# A minibinder and its interface with a cupin domain

The starting design is a 77-residue minibinder that rests its second helix and nearby loops against an N-terminal strand of its target, a Cupin type-2 domain-containing protein, while its C-terminal tail reaches in among other strands. All structures and binding effects here are computed predictions, not measurements.

Target sequence: MPIIDHADVSWAPAMERVRERYLVSKAQGTESLTIKEVEISPGWENRLHTHPVDVSIQVMAGAIQALVGEEVRTVRAGTTLLIPPGVPHQLINHLWTPAMLLVTYPSAELETDNLD

Starting binder sequence: SNYVYNSEVNIYYYRDTKTFVYKDEDGPIEMTKEEIVDFIIKKAKEGDPRFKYEAKYSKEFLEAFADNLENGHSGEI

The predicted pose of the binder on its target:
Amino acid sequence: MPIIDHADVSWAPAMERVRERYLVSKAQGTESLTIKEVEISPGWENRLHTHPVDVSIQVMAGAIQALVGEEVRTVRAGTTLLIPPGVPHQLINHLWTPAMLLVTYPSAELETDNLD
Amino acid sequence: SNYVYNSEVNIYYYRDTKTFVYKDEDGPIEMTKEEIVDFIIKKAKEGDPRFKYEAKYSKEFLEAFADNLENGHSGEI
Repeated sequence: MPIIDHADVSWAPAMERVRERYLVSKAQGTESLTIKEVEISPGWENRLHTHPVDVSIQVMAGAIQALVGEEVRTVRAGTTLLIPPGVPHQLINHLWTPAMLLVTYPSAELETDNLD
Repeated sequence: SNYVYNSEVNIYYYRDTKTFVYKDEDGPIEMTKEEIVDFIIKKAKEGDPRFKYEAKYSKEFLEAFADNLENGHSGEI
């Protein structure tokens, strides 16, 4: 039964202004669940996209804007965003501080379909 | 899926061949992990807009990016 000390998990770049570390993944002995920490620095947004599985995004510090469908909402620390399969969404940090997210999905890898 | 893809830098990792691929208008460029890291550094130094922030990352940090692709982690959210 793995016990994961976050201090032992190294950060890696994911995209410009985005770094991540995988707390629960294949490296910790599972193919059915992924949990990662994601830090998004100011000035970043991803493309409008969908996933074929649920994605849970907990905001642990700071805030982000989330575009879901055609609605933009600000989501701040203490909030969880649930994105069901096939729902278009986009994450945006145009604020002044980093956003720290805990991202969870029920698969080893995350399939992504970009819509733009 | 037979590959893992990061759309920001347009880099594929193909599982069957264990190769990294950058798809250019002149065709695909197949690379090893060491080569793709050096390629990213080169593109960043050339000022390519897909790679402009990677220039500040250490080689070791970019190796972690490549390791993630090998492990099926696209970096998407």

Binder Tyr57, Phe61, Ala64 and Phe65 cover the target's Trp11–Ala12–Pro13 stretch, and the tail runs past target Tyr22 and Lys36 toward Trp44. Each round compares one binder substitution with the parent sequence, meaning the best design so far.

## The tail and the loop facing the N-terminal strand

Round 1. What is the expected effect of p.Ile77Glu on binding?

Prediction: It should diminish binding. At the tail's tip, Ile77 nestles against target Val38, Trp44 and Leu91, and its backbone hydrogen-bonds to His49 and His51. The variant has no reliable bound arrangement, plausibly because a charged side chain is costly to bury among nonpolar ones.

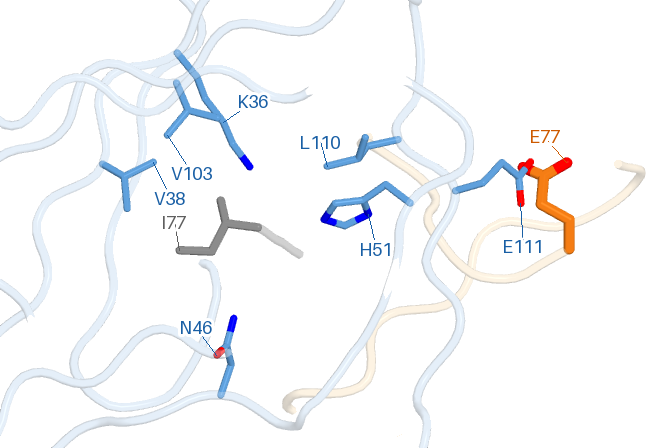
The p.Ile77Glu variant is overlaid on the parent's pose, with the old side chain gray, the new one orange, and target residues including Val38 and His51 blue. In every panel, a dashed line is a polar contact in that particular model; only those that persist from model to model count as bonds in the text.

Round 2. Does p.Tyr53Glu enhance binding to the target?

Prediction: No, it is expected to reduce it. Loop residue Tyr53 leans on target Glu16 and Arg17 and hydrogen-bonds to both. Glutamate removes the ring and may repel Glu16, though the variant's placement is uncertain.

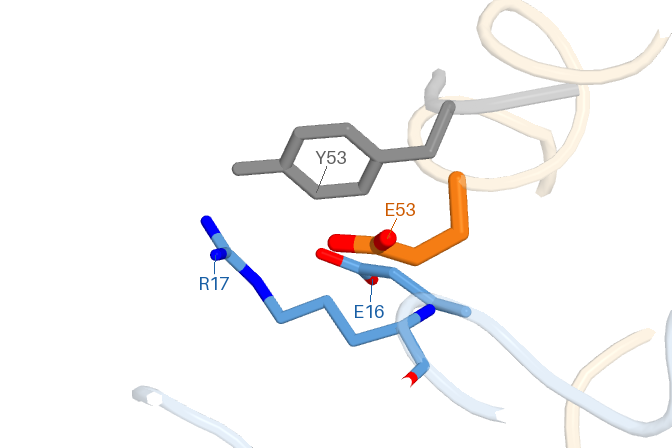
An overlay on the parent's pose shows p.Tyr53Glu with target Glu16 and Arg17.

Round 3. Would p.Gly75Gln bind more weakly than the parent sequence, or more strongly?

Prediction: More weakly, most likely. Tail residue Gly75 only grazes target Ala14, Met15, Glu20, Tyr22 and Lys36. No convincing complex emerges with glutamine, which may need more room than this passage offers.

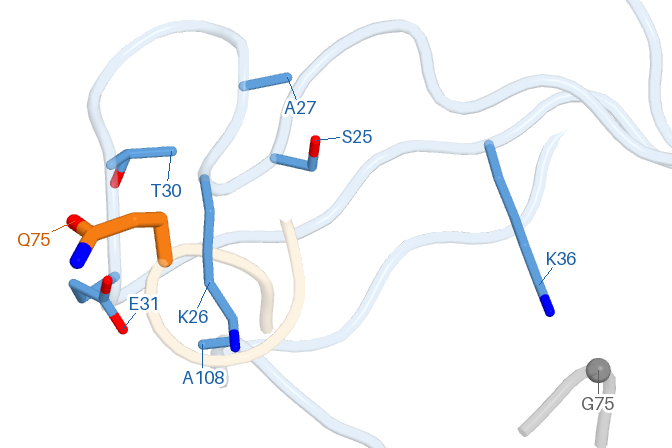
An overlay shows p.Gly75Gln with target Ser25, Lys26 and Lys36.

Round 4. How is p.Tyr57Val expected to affect binding?

Prediction: Binding should weaken. Tyr57, in the binder's loop, lies against target Pro13, and aromatic faces pair well with proline rings. Valine may be too short to do the same, but its contacts remain unresolved.

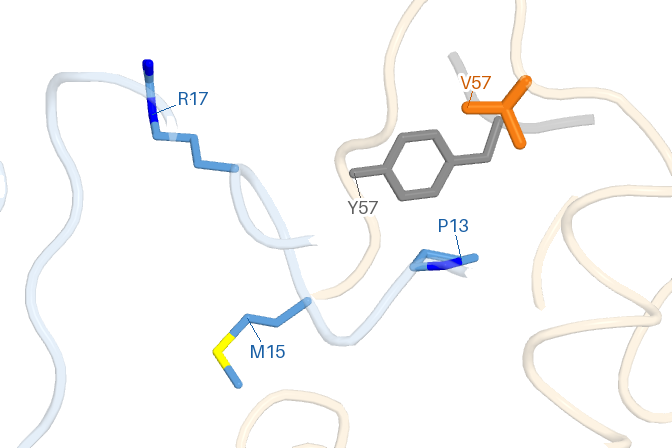
The p.Tyr57Val site appears with target Pro13, Met15 and Arg17.

Round 5. Does p.His73Asp improve binding?

Prediction: No, modelled binding falls. His73 in the tail rests on target Tyr22. The variant cannot be placed with confidence, and a small carboxylate is probably a poor replacement for a ring against tyrosine.

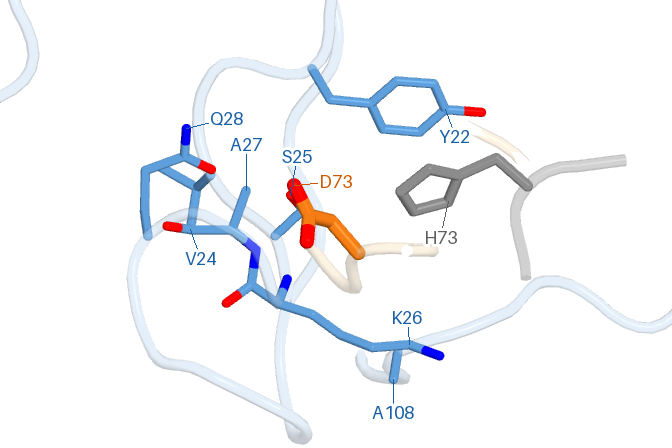
An overlay shows p.His73Asp with target Tyr22, Ser25 and Lys26.

Round 6. Would p.Gly75Tyr make a weaker binder or a stronger one?

Prediction: Probably weaker. A bulky ring replaces the glycine that skims target Met15 and Lys36, and the binding mode becomes unclear. Crowding is again a reasonable guess.

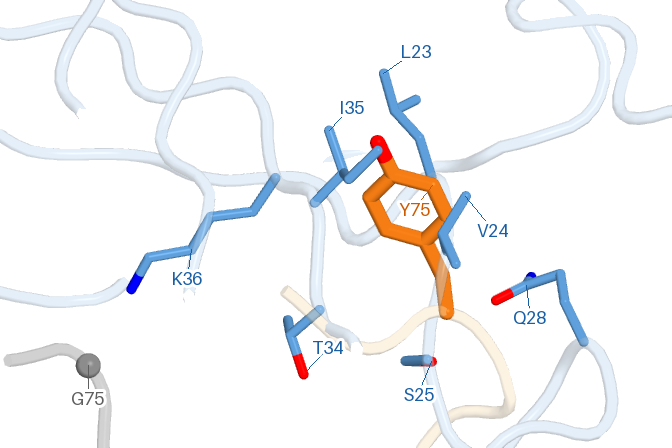
An overlay shows p.Gly75Tyr with target Leu23, Thr34 and Lys36.

Round 7. What should p.His73Arg do to binding?

Prediction: It is expected to diminish it. Arginine yields no dependable picture of the contact with target Tyr22. Since both charges fare worse here, histidine's compact ring may be what matters.

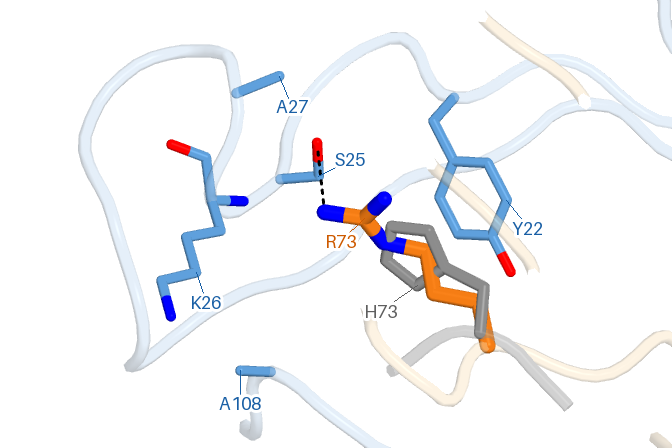
The p.His73Arg site appears with target Tyr22, Lys26 and Ala108.

Round 8. Does p.Gly75Ser strengthen binding?

Prediction: No, computed binding declines. Even this small side chain near target Glu20 and Lys36 leaves the complex ill defined. Together, serine, glutamine and tyrosine suggest that the tail needs either glycine's minimal size or its unusual backbone freedom.

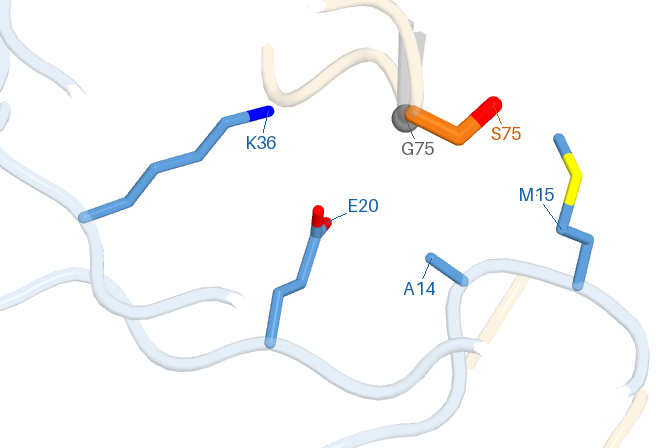
The p.Gly75Ser site appears with target Ala14, Met15, Glu20 and Lys36.

Round 9. Would p.Gly72Lys loosen or tighten binding?

Prediction: Loosen it, most likely. Gly72, just after the second helix, brushes target Lys26 and Glu109. Lysine might repel Lys26 or strain the turn into the tail; without a trustworthy structure, the cause stays open.

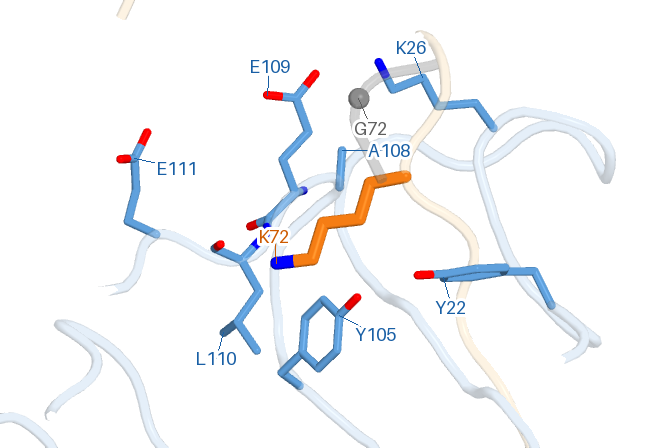
An overlay shows p.Gly72Lys with target Tyr22, Lys26 and Glu109.

## The surface around target Pro13

Round 10. What effect is expected from p.Asn6Met?

Prediction: Diminished binding. Asn6, on the binder's first strand, hydrogen-bonds to the backbone of target Ala14. Methionine lacks the amide for that bond, which may be why the variant finds no clear seat.

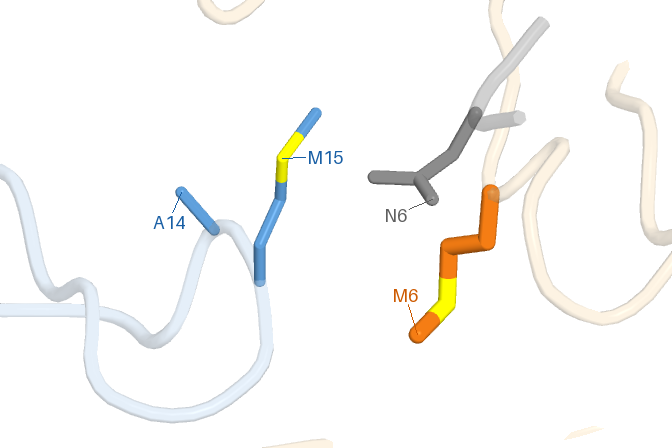
An overlay shows p.Asn6Met with target Ala14 and Met15.

Round 11. Does p.Tyr57Phe enhance binding?

Prediction: No, it likely reduces it. An aromatic ring remains available for target Pro13, yet the modelled complex is unreliable. Phenylalanine and valine both lack tyrosine's hydroxyl, suggesting a role for it that the starting contacts do not explain.

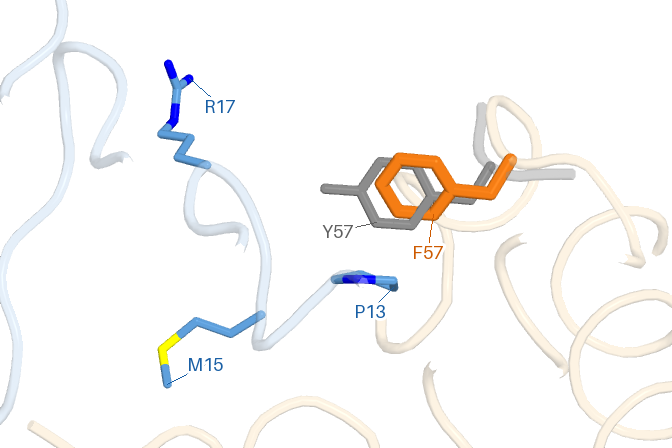
The p.Tyr57Phe site appears with target Pro13, Met15 and Arg17.

Round 12. Would p.Ala64Tyr bind less tightly or more tightly?

Prediction: Less tightly, in all likelihood. Ala64 on the second helix meets target Ala12. Tyrosine could wedge these close surfaces apart, although its own position is in doubt.

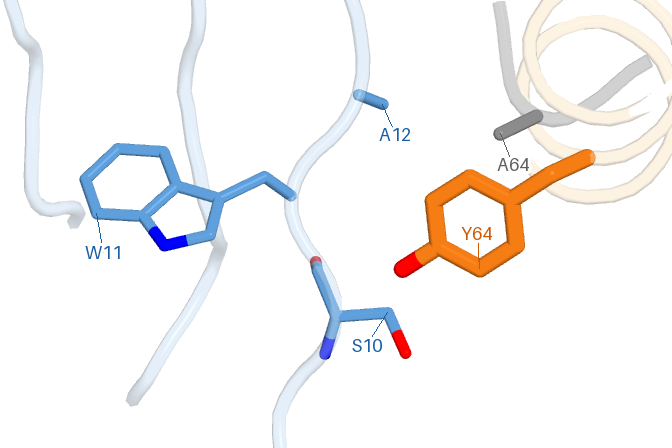
An overlay shows p.Ala64Tyr with target Ser10, Trp11 and Ala12.

Round 13. What is the expected effect of p.Phe61Leu?

Prediction: Essentially none. Helix residue Phe61 spans target Trp11, Ala12 and Pro13, whereas leucine keeps only Pro13. Elsewhere, binder Lys52 gains target Glu16, binder Tyr53 shifts its packing from Arg17 to Met15, and binder Glu76 leaves Met15. These changes may roughly cancel, and the starting design remains the parent sequence.

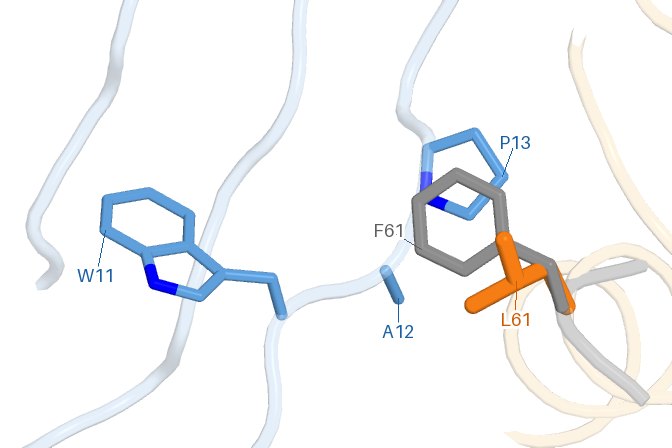
The p.Phe61Leu site appears with target Trp11, Ala12 and Pro13.

Round 14. Does p.Tyr53Trp improve binding?

Prediction: Yes, modelled binding improves. Tyrosine's hydrogen bonds and packing with target Glu16 and Arg17 give way to tryptophan lying on Pro13 and Met15. The broad indole probably suits this nonpolar patch, offering a surface that glutamate could not. Binder Ser7 also gains a hydrogen bond to target Asn114, while binder Glu76 loses touch with Met15. The substitution is carried forward.

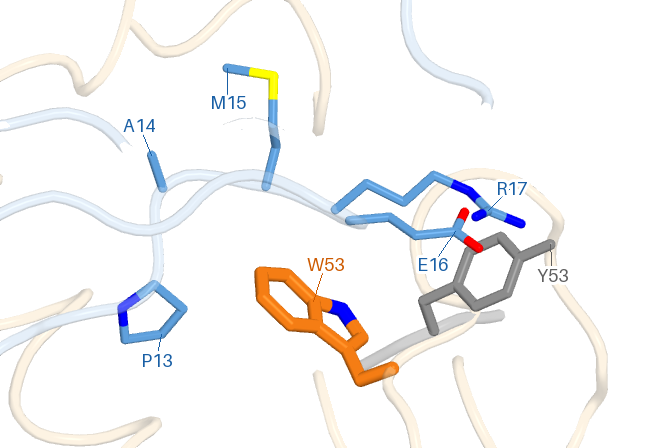
The p.Tyr53Trp site appears with target Pro13, Met15, Glu16 and Arg17.

Round 15. Would p.Phe61Val bind more weakly or more strongly than this new parent sequence?

Prediction: More weakly, most likely. Like leucine, valine holds target Pro13 but releases Trp11 and Ala12. Binder Ala64 also parts from Ala12, and the Ser7 bond to target Asn114 disappears. Binder Glu8 nears the like-charged target Glu16, although binder Arg15 moves away from target Lys26. Valine's short, branched side chain may suit the helix less well than leucine's, so Phe61 stays.

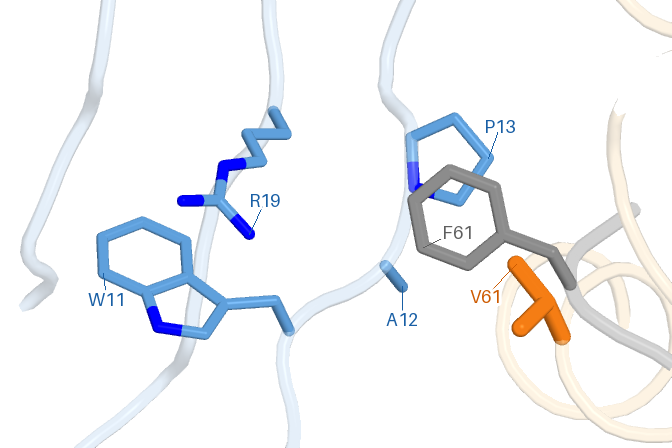
The p.Phe61Val site appears with target Trp11, Ala12, Pro13 and Arg19.

Round 16. How should p.Glu54Leu affect binding?

Prediction: It is expected to enhance it. Loop residue Glu54 has no consistent partner on the target, whereas leucine reaches Pro13, plausibly extending the nonpolar surface beside binder Trp53. Binder Ile77 regains target Val38 as well. Against that, binder Ser7 loses Asn114, binder Phe65 loses Ala14, and binder Glu8 approaches target Glu16. Leu54 joins the parent sequence.

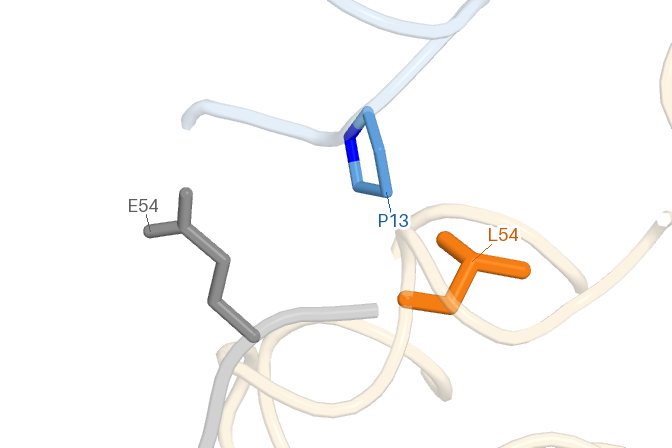
The p.Glu54Leu site appears with target Pro13, with the previous binder overlaid on the new pose.

Round 17. Does p.Phe61Glu strengthen binding?

Prediction: Yes, computed binding increases. Glutamate keeps phenylalanine's contact with target Trp11 but gives up Ala12 and Pro13. Neighbouring binder Glu60 gains a hydrogen bond to target Ser10, while binder Ile77 loses Leu91. With Trp53 and Leu54 now covering Pro13, a ring here may be dispensable, and glutamate, like leucine, suits a helix better than valine. The parent sequences differ among these rounds, so that reading is tentative. Glu61 is kept.

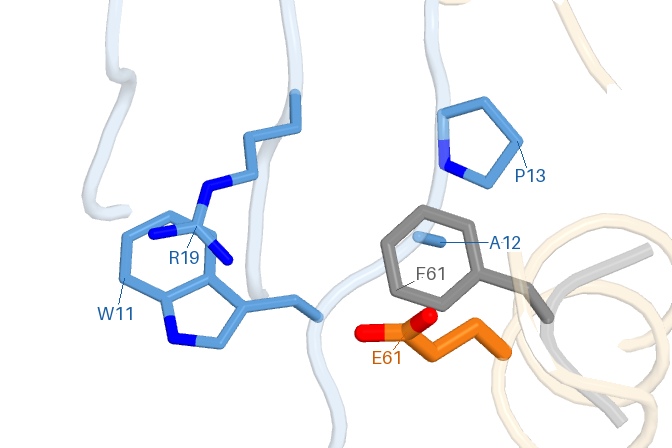
The p.Phe61Glu site appears with target Trp11, Ala12, Pro13 and Arg19.

## The whole interface

The best design overall combines p.Tyr53Trp, p.Glu54Leu and p.Phe61Glu. It is predicted to bind far better than the start, with a confidently modelled interface.

Final binder sequence: SNYVYNSEVNIYYYRDTKTFVYKDEDGPIEMTKEEIVDFIIKKAKEGDPRFKWLAKYSKEELEAFADNLENGHSGEI

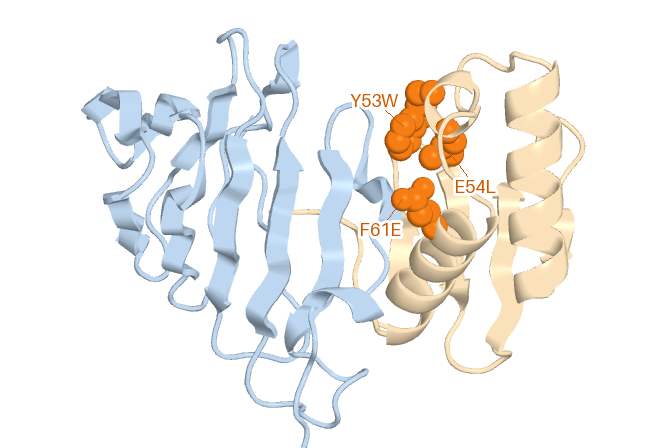
The final complex shows the target in pale blue and the binder in pale orange, with the substituted Trp53, Leu54 and Glu61 as orange spheres.

What does this target want from a binder? The predictions favor aromatic and nonpolar side chains gathered around target Pro13, supplied by binder Trp53, Leu54, Tyr57 and Phe65, with the tryptophan also covering Met15. At binder position 57, they prefer tyrosine to either phenylalanine or valine. Along the helix, they favor small Ala64 over tyrosine and, once Trp53 and Leu54 are present, Glu61 beside target Trp11.

They also favor retaining the hydrogen bond from binder Asn6 to the target backbone and leaving the tail as it is: glycines at 72 and 75, His73 against target Tyr22, and nonpolar Ile77 against target Val38 and Trp44. In the binder, they argue against methionine at 6, glutamate at 53 or 77, valine at 61, lysine at 72, aspartate or arginine at 73, and even a small side chain at 75.